A glycine, the one residue without a side chain, lay in a loop at the binding site and offered its backbone to an approaching partner. It belonged to the target, a bacterial molybdopterin synthase sulfur carrier subunit, and the partner was a nanobody of 118 residues. Every complex described here was modeled, and every binding outcome was predicted from those models rather than measured.

Target sequence: MPVVWIPSLMRALTDNRDQICVDGETLREVVQNLEAKHPGIRGRVIEDDRIKPGLAVSINGEVTNDGLRARVTANDEIHFVAAISGGSHRRA

Starting binder: EVQLVESGGGVVQPGRSLRLSCAASGFTFSRFLMHWVRQAPGKGLEWIGNIWPFGVTHYNPSLKSLVTISRDDSTNTLYLQMNSLRAEDTAIYYCARIGHSRSGSGYWGKGTLVTVSS

A model of the two together, with the target as the first chain:
Amino acid sequence: MPVVWIPSLMRALTDNRDQICVDGETLREVVQNLEAKHPGIRGRVIEDDRIKPGLAVSINGEVTNDGLRARVTANDEIHFVAAISGGSHRRA
Amino acid sequence: EVQLVESGGGVVQPGRSLRLSCAASGFTFSRFLMHWVRQAPGKGLEWIGNIWPFGVTHYNPSLKSLVTISRDDSTNTLYLQMNSLRAEDTAIYYCARIGHSRSGSGYWGKGTLVTVSS
Repeated sequence: MPVVWIPSLMRALTDNRDQICVDGETLREVVQNLEAKHPGIRGRVIEDDRIKPGLAVSINGEVTNDGLRARVTANDEIHFVAAISGGSHRRA
Repeated sequence: EVQLVESGGGVVQPGRSLRLSCAASGFTFSRFLMHWVRQAPGKGLEWIGNIWPFGVTHYNPSLKSLVTISRDDSTNTLYLQMNSLRAEDTAIYYCARIGHSRSGSGYWGKGTLVTVSS
């Protein structure tokens, strides 16, 4: 099963789990199956039937332009990444 | 083939700054998450931080105020800026492209040695 790495801002929706295994052959299917397990996830990653503006998706550390059509295999690791660089400094 | 080549290491005095470079080839660098990791003599691997495409960074909390990771996708180069160096920062510094965090598998450079000594 693919594994979805849950960013910290979304972990309230996954009982504080940082990894959720869900099936799917596309990113759309993976998000649909993730939503079924953990209601509210879809609204955090999808807007207007596409990946939310300012959010990127990574498969095995690679970010591509395929969006929800991206193919997913059983060994894949999926990350959702903020595409805005300015918010990462918490301690300086 | 995927290659990662670190450079910029050497002997530096305590309190100085140093910038390390990692030249990447054999893959579309601008699409990949990249990491810096170090290993002090006799110690295990210590994760320094990473940088996603678009410049989003995450750092080991214990090192966050001392280091800055950047990338130049036009030259396929990853950078590590280190400030206020201390003897405890003596280590081999590696850049890495890690795709499967569960297995730790990926591509690693050979490392560059930084020695902080007076």

Numbering runs sequentially along each chain and follows no antibody scheme. At the start, the binder's CDR1 lay along the glycine's loop: R31 formed a salt bridge with target E62 and a backbone hydrogen bond with V63, while binder F32 and L33 met target E62 and G61, respectively. In CDR2, W52, P53, F54 and V56 covered a patch around target V63 and V81. In CDR3, H100 and S101 reached target N75 and E77. Each round altered the best binder so far, called the incumbent.

## Round 1: W52F

As a result of W52F, much predicted affinity was lost. This CDR2 tryptophan had rested against S58, H79 and V81 on the target's strands, and with phenylalanine the binder could not be placed reliably. The smaller ring probably covered too little of that surface. The starting design remained the incumbent.

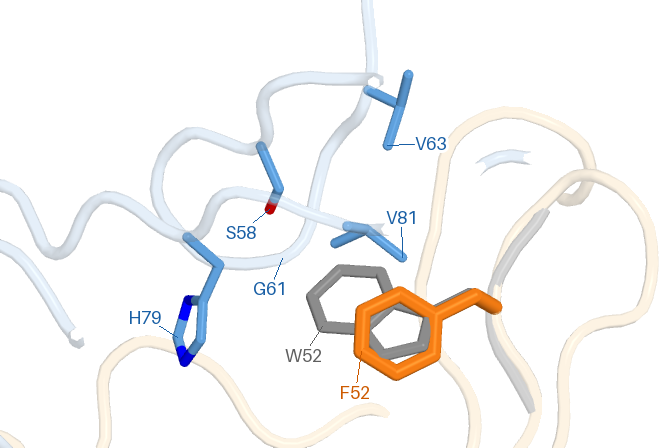
W52F is overlaid on the earlier pose, with the old side chain gray, the new one orange, and target S58, G61, V63, H79 and V81 blue. In every panel, a dashed line is a polar contact in that particular model; only those that persist from model to model count as bonds in the text.

## Round 2: R102D

With R102D in CDR3, the design was predicted to rank far below the incumbent as a binder. The arginine had only grazed target V3, W5, Q19 and E77, yet the aspartate variant had no dependable pose. A negative charge near target E77 may have replaced attraction with repulsion.

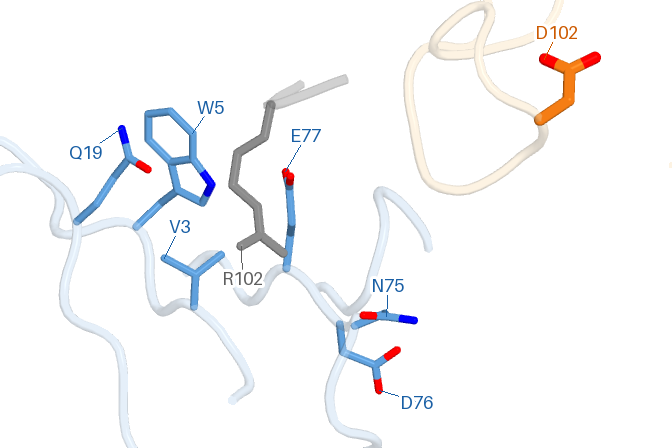
R102D is superimposed on the earlier pose near target V3, W5, Q19 and E77.

## Round 3: V56T

V56T in CDR2 was evaluated for its effect on binding, and the prediction was neutral. Valine had leaned on target V81, whereas threonine hydrogen-bonded to the backbone of target A82. Binder W52 also picked up contact with target G61. Trading a nonpolar contact for a polar one apparently came out even, and valine stayed.

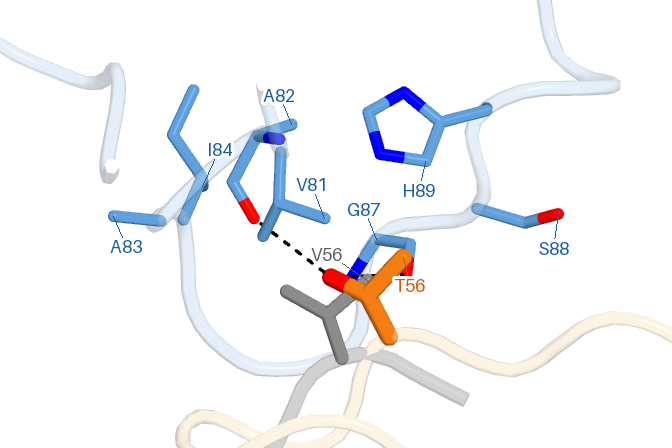
V56T is shown beside target V81, A82 and A83.

## Round 4: W52Q

The modeled interaction of the W52Q variant lost a great deal of strength against the incumbent. The tryptophan's contacts with target S58, H79 and V81 gave way to an uncertain placement of the binder. Glutamine can donate a hydrogen bond, as tryptophan can, but presumably could not stand in for its broad, flat ring.

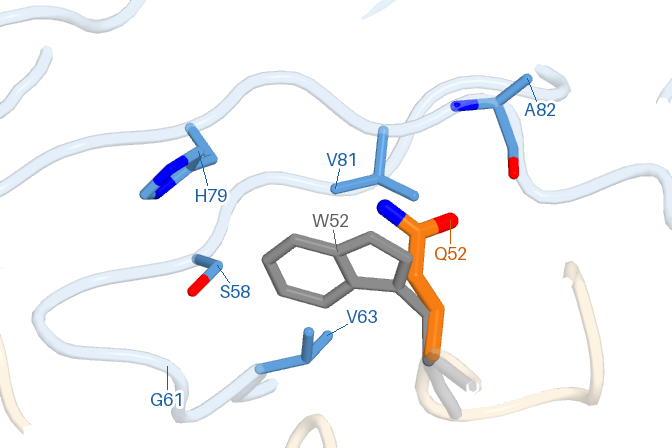
W52Q is laid over the earlier pose among target S58, V63, H79 and V81.

## Round 5: S101P

What S101P did to predicted binding was weaken it severely. This CDR3 serine had hydrogen-bonded to target E77 through backbone and side chain, and no trustworthy pose emerged without it. Proline has neither an amide hydrogen nor a hydroxyl, and it restricts loop shape, any of which could have contributed.

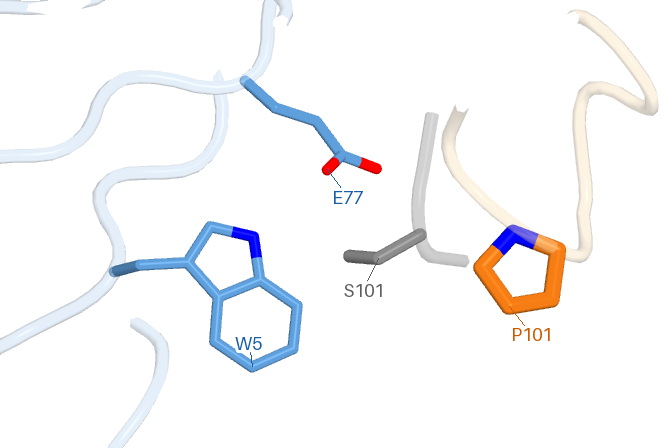
S101P is overlaid on the earlier pose beside target W5 and E77.

## Round 6: F32Y and G99T

As a result of F32Y in CDR1 and G99T in CDR3, predicted affinity was neither gained nor lost. The tyrosine kept the contact with target E62, added a hydrogen bond to it and reached G61. Threonine, like the glycine before it, only brushed target N60 and E77. Elsewhere, binder F54 met target V81. The added contacts brought no evident net benefit, and neither change was kept.

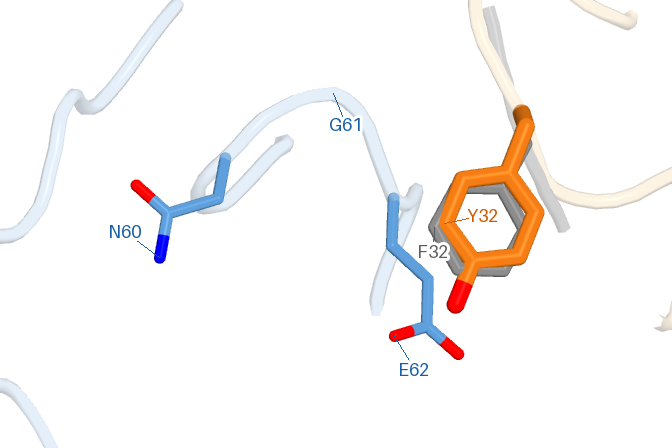
F32Y is shown against target N60, G61 and E62.

## Round 7: G99K and S101Q

With G99K and S101Q, the binder was predicted to rank far above the incumbent. Lysine settled against target N60, which glycine had hardly reached. Glutamine preserved the backbone hydrogen bond to target E77, while its side chain exchanged serine's bond to E77 for one to H79 and lay against target W5. Binder F32 also gained contact with target G61, and binder W52 with target A56 and V57.

The longer CDR3 side chains seemed to span gaps that the short ones had left open, although the credit could not be divided between them. Both were carried forward in the new incumbent.

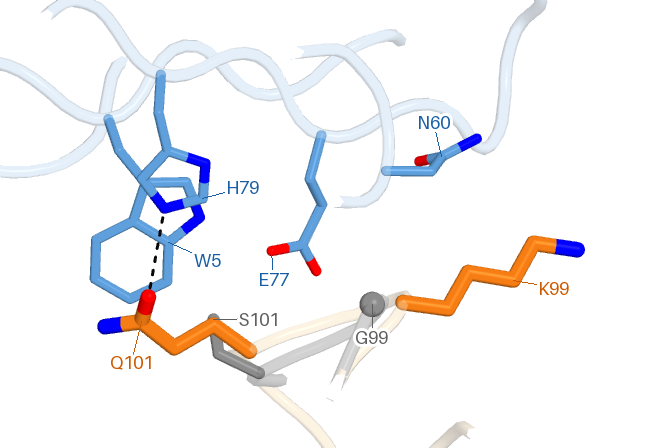
G99K and S101Q are shown with target W5, N60, E77 and H79.

## Round 8: F32N and W52R

F32N and W52R were evaluated together, and the predicted effect on binding was strongly unfavorable. Binder F32 had covered target G61 and E62, and W52 had by now spread across target A56, V57, S58, V63, H79, F80 and V81. Without these rings, the model found no convincing arrangement. Burying a charge on that largely nonpolar patch was a plausible cost, but neither change was isolated.

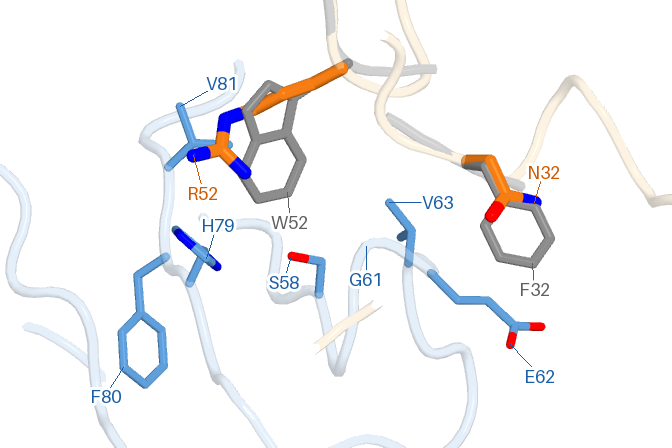
F32N and W52R are superimposed on the earlier pose near target S58, G61, E62, H79 and V81.

## Round 9: F54Y

The interaction made by the F54Y variant lost predicted strength against the incumbent. In CDR2, phenylalanine had touched target A56, V81 and A83, and tyrosine retained only A56 and A83. The added hydroxyl may have suited these nonpolar neighbors poorly and nudged the ring away from V81. Phenylalanine was retained.

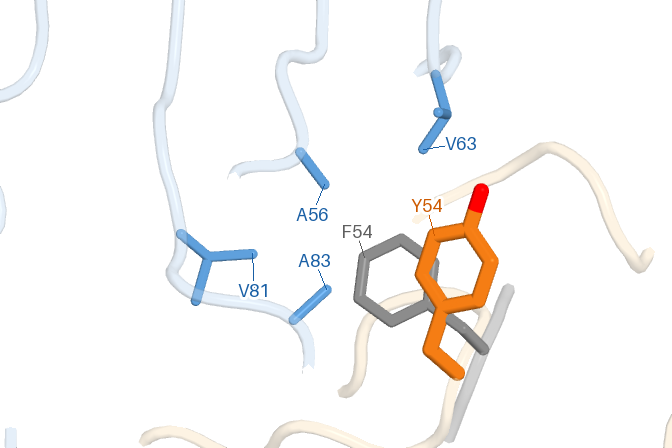
F54Y is shown among target A56, V63, V81 and A83.

## Round 10: T57V

What T57V did to modeled binding was leave it about as it was. Neither threonine nor valine held a lasting contact with the target from this CDR2 position. The two are similar in shape, and the hydroxyl apparently mattered little to the interface. The change was not adopted.

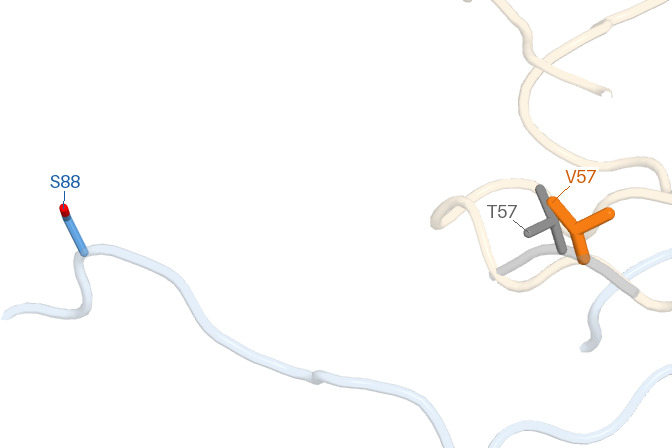
T57V is shown with target S88.

## Round 11: L33I

As a result of L33I in CDR1, predicted affinity was gained. Leucine and isoleucine each lay against target G61 and made a backbone-to-backbone hydrogen bond with it, so the contacts did not explain the difference. Isoleucine branches closer to the main chain and may have fitted more snugly while keeping the same nonpolar bulk. This variant became the incumbent.

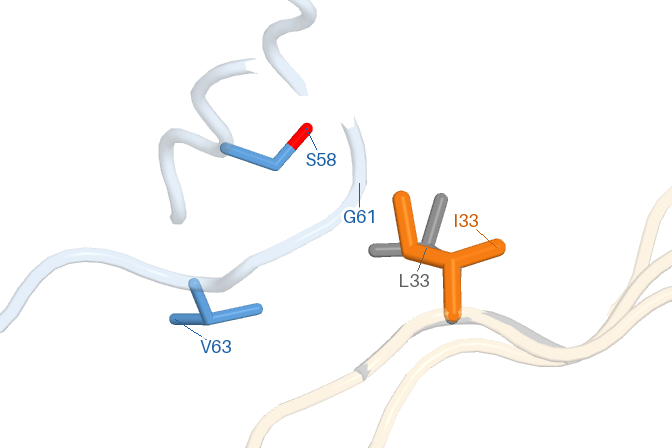
L33I is shown beside target S58, G61 and V63.

## Round 12: I33E

With I33E, the binder was expected to rank below the incumbent. Glutamate kept the backbone bond and the contact with target G61, and binder Q101 even gained packing against target H79. The loss was therefore not visible in the contacts. It may have reflected the cost of partly withdrawing a carboxylate from water.

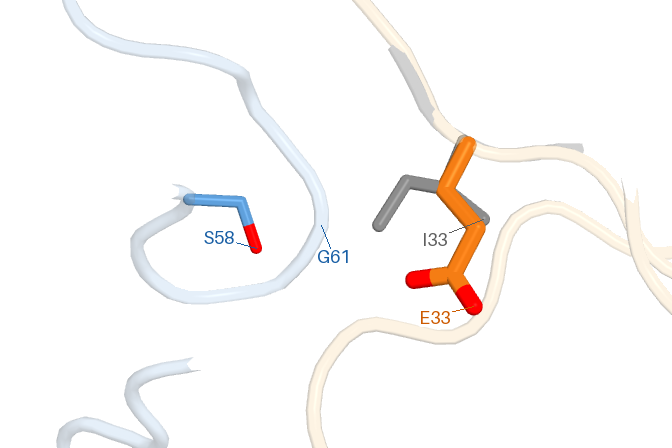
I33E is shown next to target S58 and G61.

## Round 13: K99N

K99N was assessed for its effect on binding, and the computed verdict was unfavorable. Lysine had rested on target N60, whereas asparagine only skimmed N60 and G61. The shorter side chain probably lacked the reach to lie along that loop, which suggested that lysine made a contribution of its own.

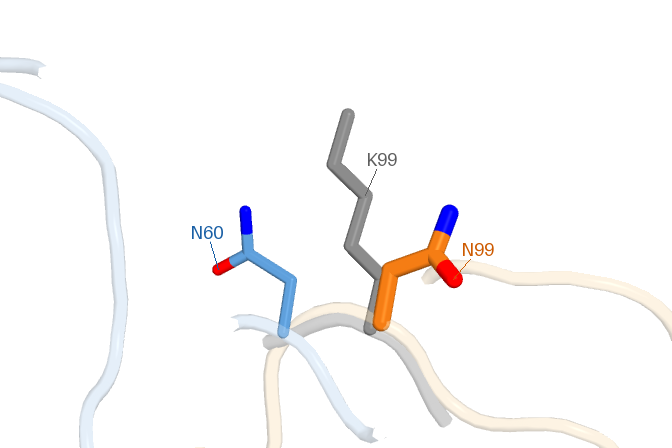
K99N is shown beside target N60.

## Round 14: F54A and R102I

The modeled interaction of the variant carrying F54A and R102I lost strength against the incumbent. Alanine gave up the phenylalanine's contacts with target A56 and A83. In the incumbent, R102 lay against target V3, hydrogen-bonded to Q19 and bonded through its backbone to E77, whereas isoleucine only leaned on target W5. Binder H100 also lost its hydrogen bond to target N60. With contacts removed from both CDR2 and CDR3, the decline could not be assigned to either change.

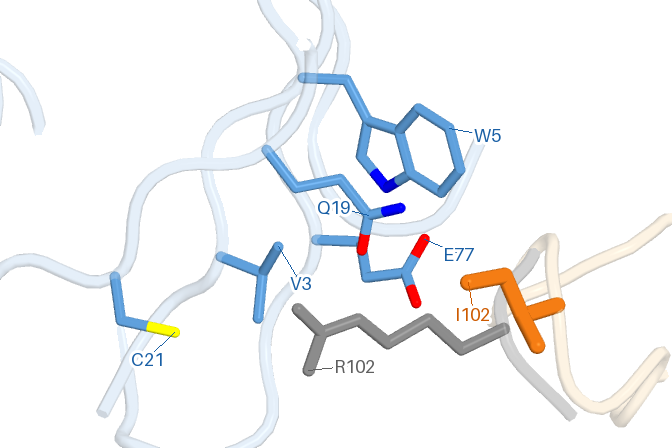
R102I is shown among target V3, W5, Q19, C21 and E77.

## Round 15: W52F and H100L

What W52F and H100L did to predicted binding was weaken it greatly. In CDR3, H100 had hydrogen-bonded to target N60 and the backbone of N75 while touching N75 and E77. A leucine side chain could form no such bonds, and phenylalanine offered less surface to the strands under W52. The variant could not be positioned with confidence, and the share due to H100L remained unknown.

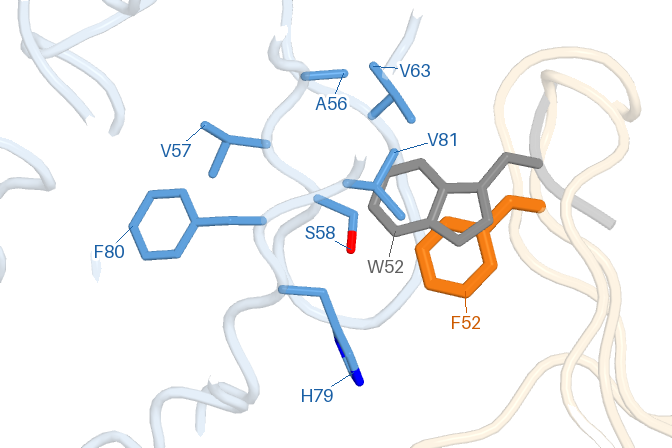
W52F is overlaid on the earlier pose against target A56, V57, S58, V63, H79, F80 and V81.

## Round 16: W52F

As a result of W52F alone, predicted affinity fell steeply. This time a pose was obtained, and of the patch that tryptophan had covered, phenylalanine held only target V81. Contact with target A56, V57, S58, V63, H79 and F80 was gone. Aromatic character was evidently not enough, and the site appeared to need the full breadth of the indole.

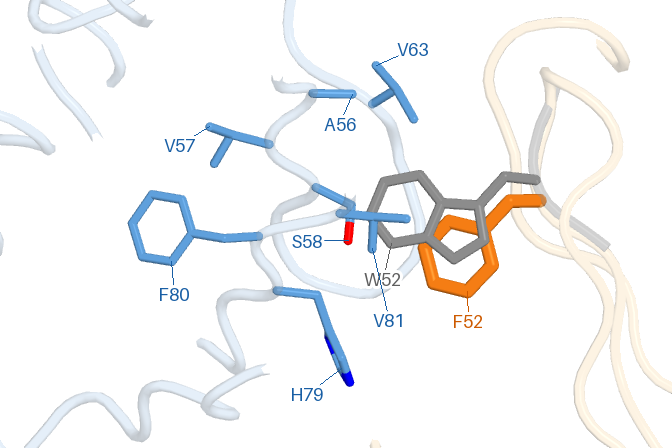
W52F is shown with target A56, V57, S58, V63, H79, F80 and V81.

## Round 17: K99H

With K99H, the binder ranked below the incumbent in the prediction. Histidine made only glancing contact with target N60, where lysine had sat closely. Like asparagine, it is shorter than lysine and is usually uncharged, so lost reach, lost charge or both could have accounted for the two results.

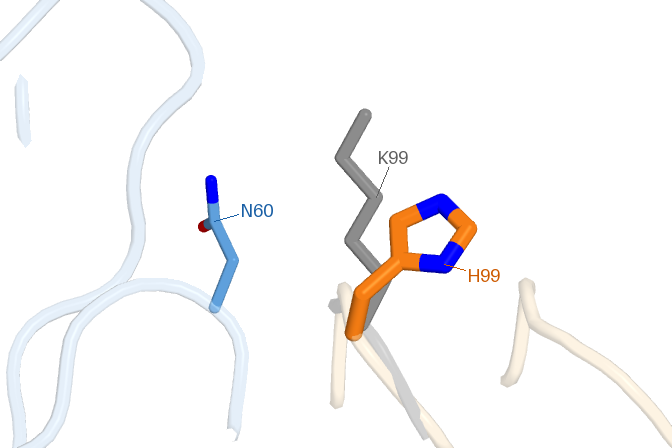
K99H is shown next to target N60.

## Round 18: I33T

I33T was evaluated for its effect on binding, and the prediction was strongly unfavorable. Threonine kept the backbone hydrogen bond to target G61 but no longer nestled against it, and the binder shifted. Binder R31 gained a hydrogen bond to the backbone of target V63, and binder K99 bonded to the backbone of target N75 and touched E77. Binder W52, however, lost target A56, V57 and F80.

Threonine branches as isoleucine does, so branching alone was insufficient. Nonpolar bulk at position 33 seemed to help seat the tryptophan, and the new polar contacts did not compensate. Isoleucine stayed.

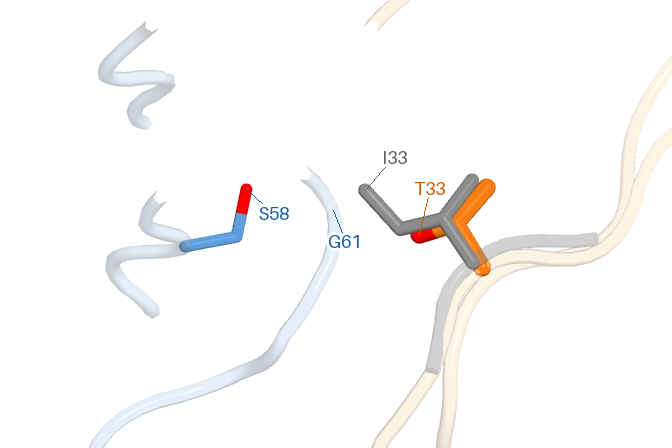
I33T is shown beside target S58 and G61.

## The final design and its site

The best design was the incumbent from round 11, carrying L33I, G99K and S101Q. It was predicted to bind far better than the starting nanobody, and its interface was modeled with confidence.

Final binder: EVQLVESGGGVVQPGRSLRLSCAASGFTFSRFIMHWVRQAPGKGLEWIGNIWPFGVTHYNPSLKSLVTISRDDSTNTLYLQMNSLRAEDTAIYYCARIKHQRSGSGYWGKGTLVTVSS

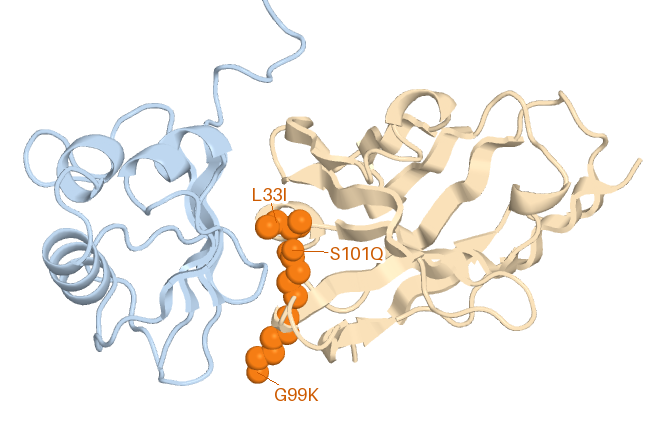
The whole final complex is shown with the target pale blue, the binder pale orange, and the side chains changed by L33I, G99K and S101Q as orange spheres.

The predictions favored a binder with tryptophan at position 52, spread over the target's strands around S58, H79 and V81, and phenylalanine rather than tyrosine beside it at 54. Along the target's G61 loop, they favored a bulky aliphatic residue at binder position 33, with isoleucine the best of those tried. Binder position 32 appeared to accept phenylalanine or tyrosine, and R31 supplied a salt bridge to target E62, although it was never varied.

In CDR3, the favored side chains were polar and mostly long: lysine at 99 against target N60, glutamine at 101 reaching target W5 and H79, and arginine at 102 meeting target V3 and Q19, with the backbone at 101 and 102 bonded to target E77. Binder H100 linked target N60 and N75, but was never changed alone. The predictions argued against replacing the binder's tryptophan, and against polar residues at 33, shorter ones at 99, proline at 101 and aspartate at 102.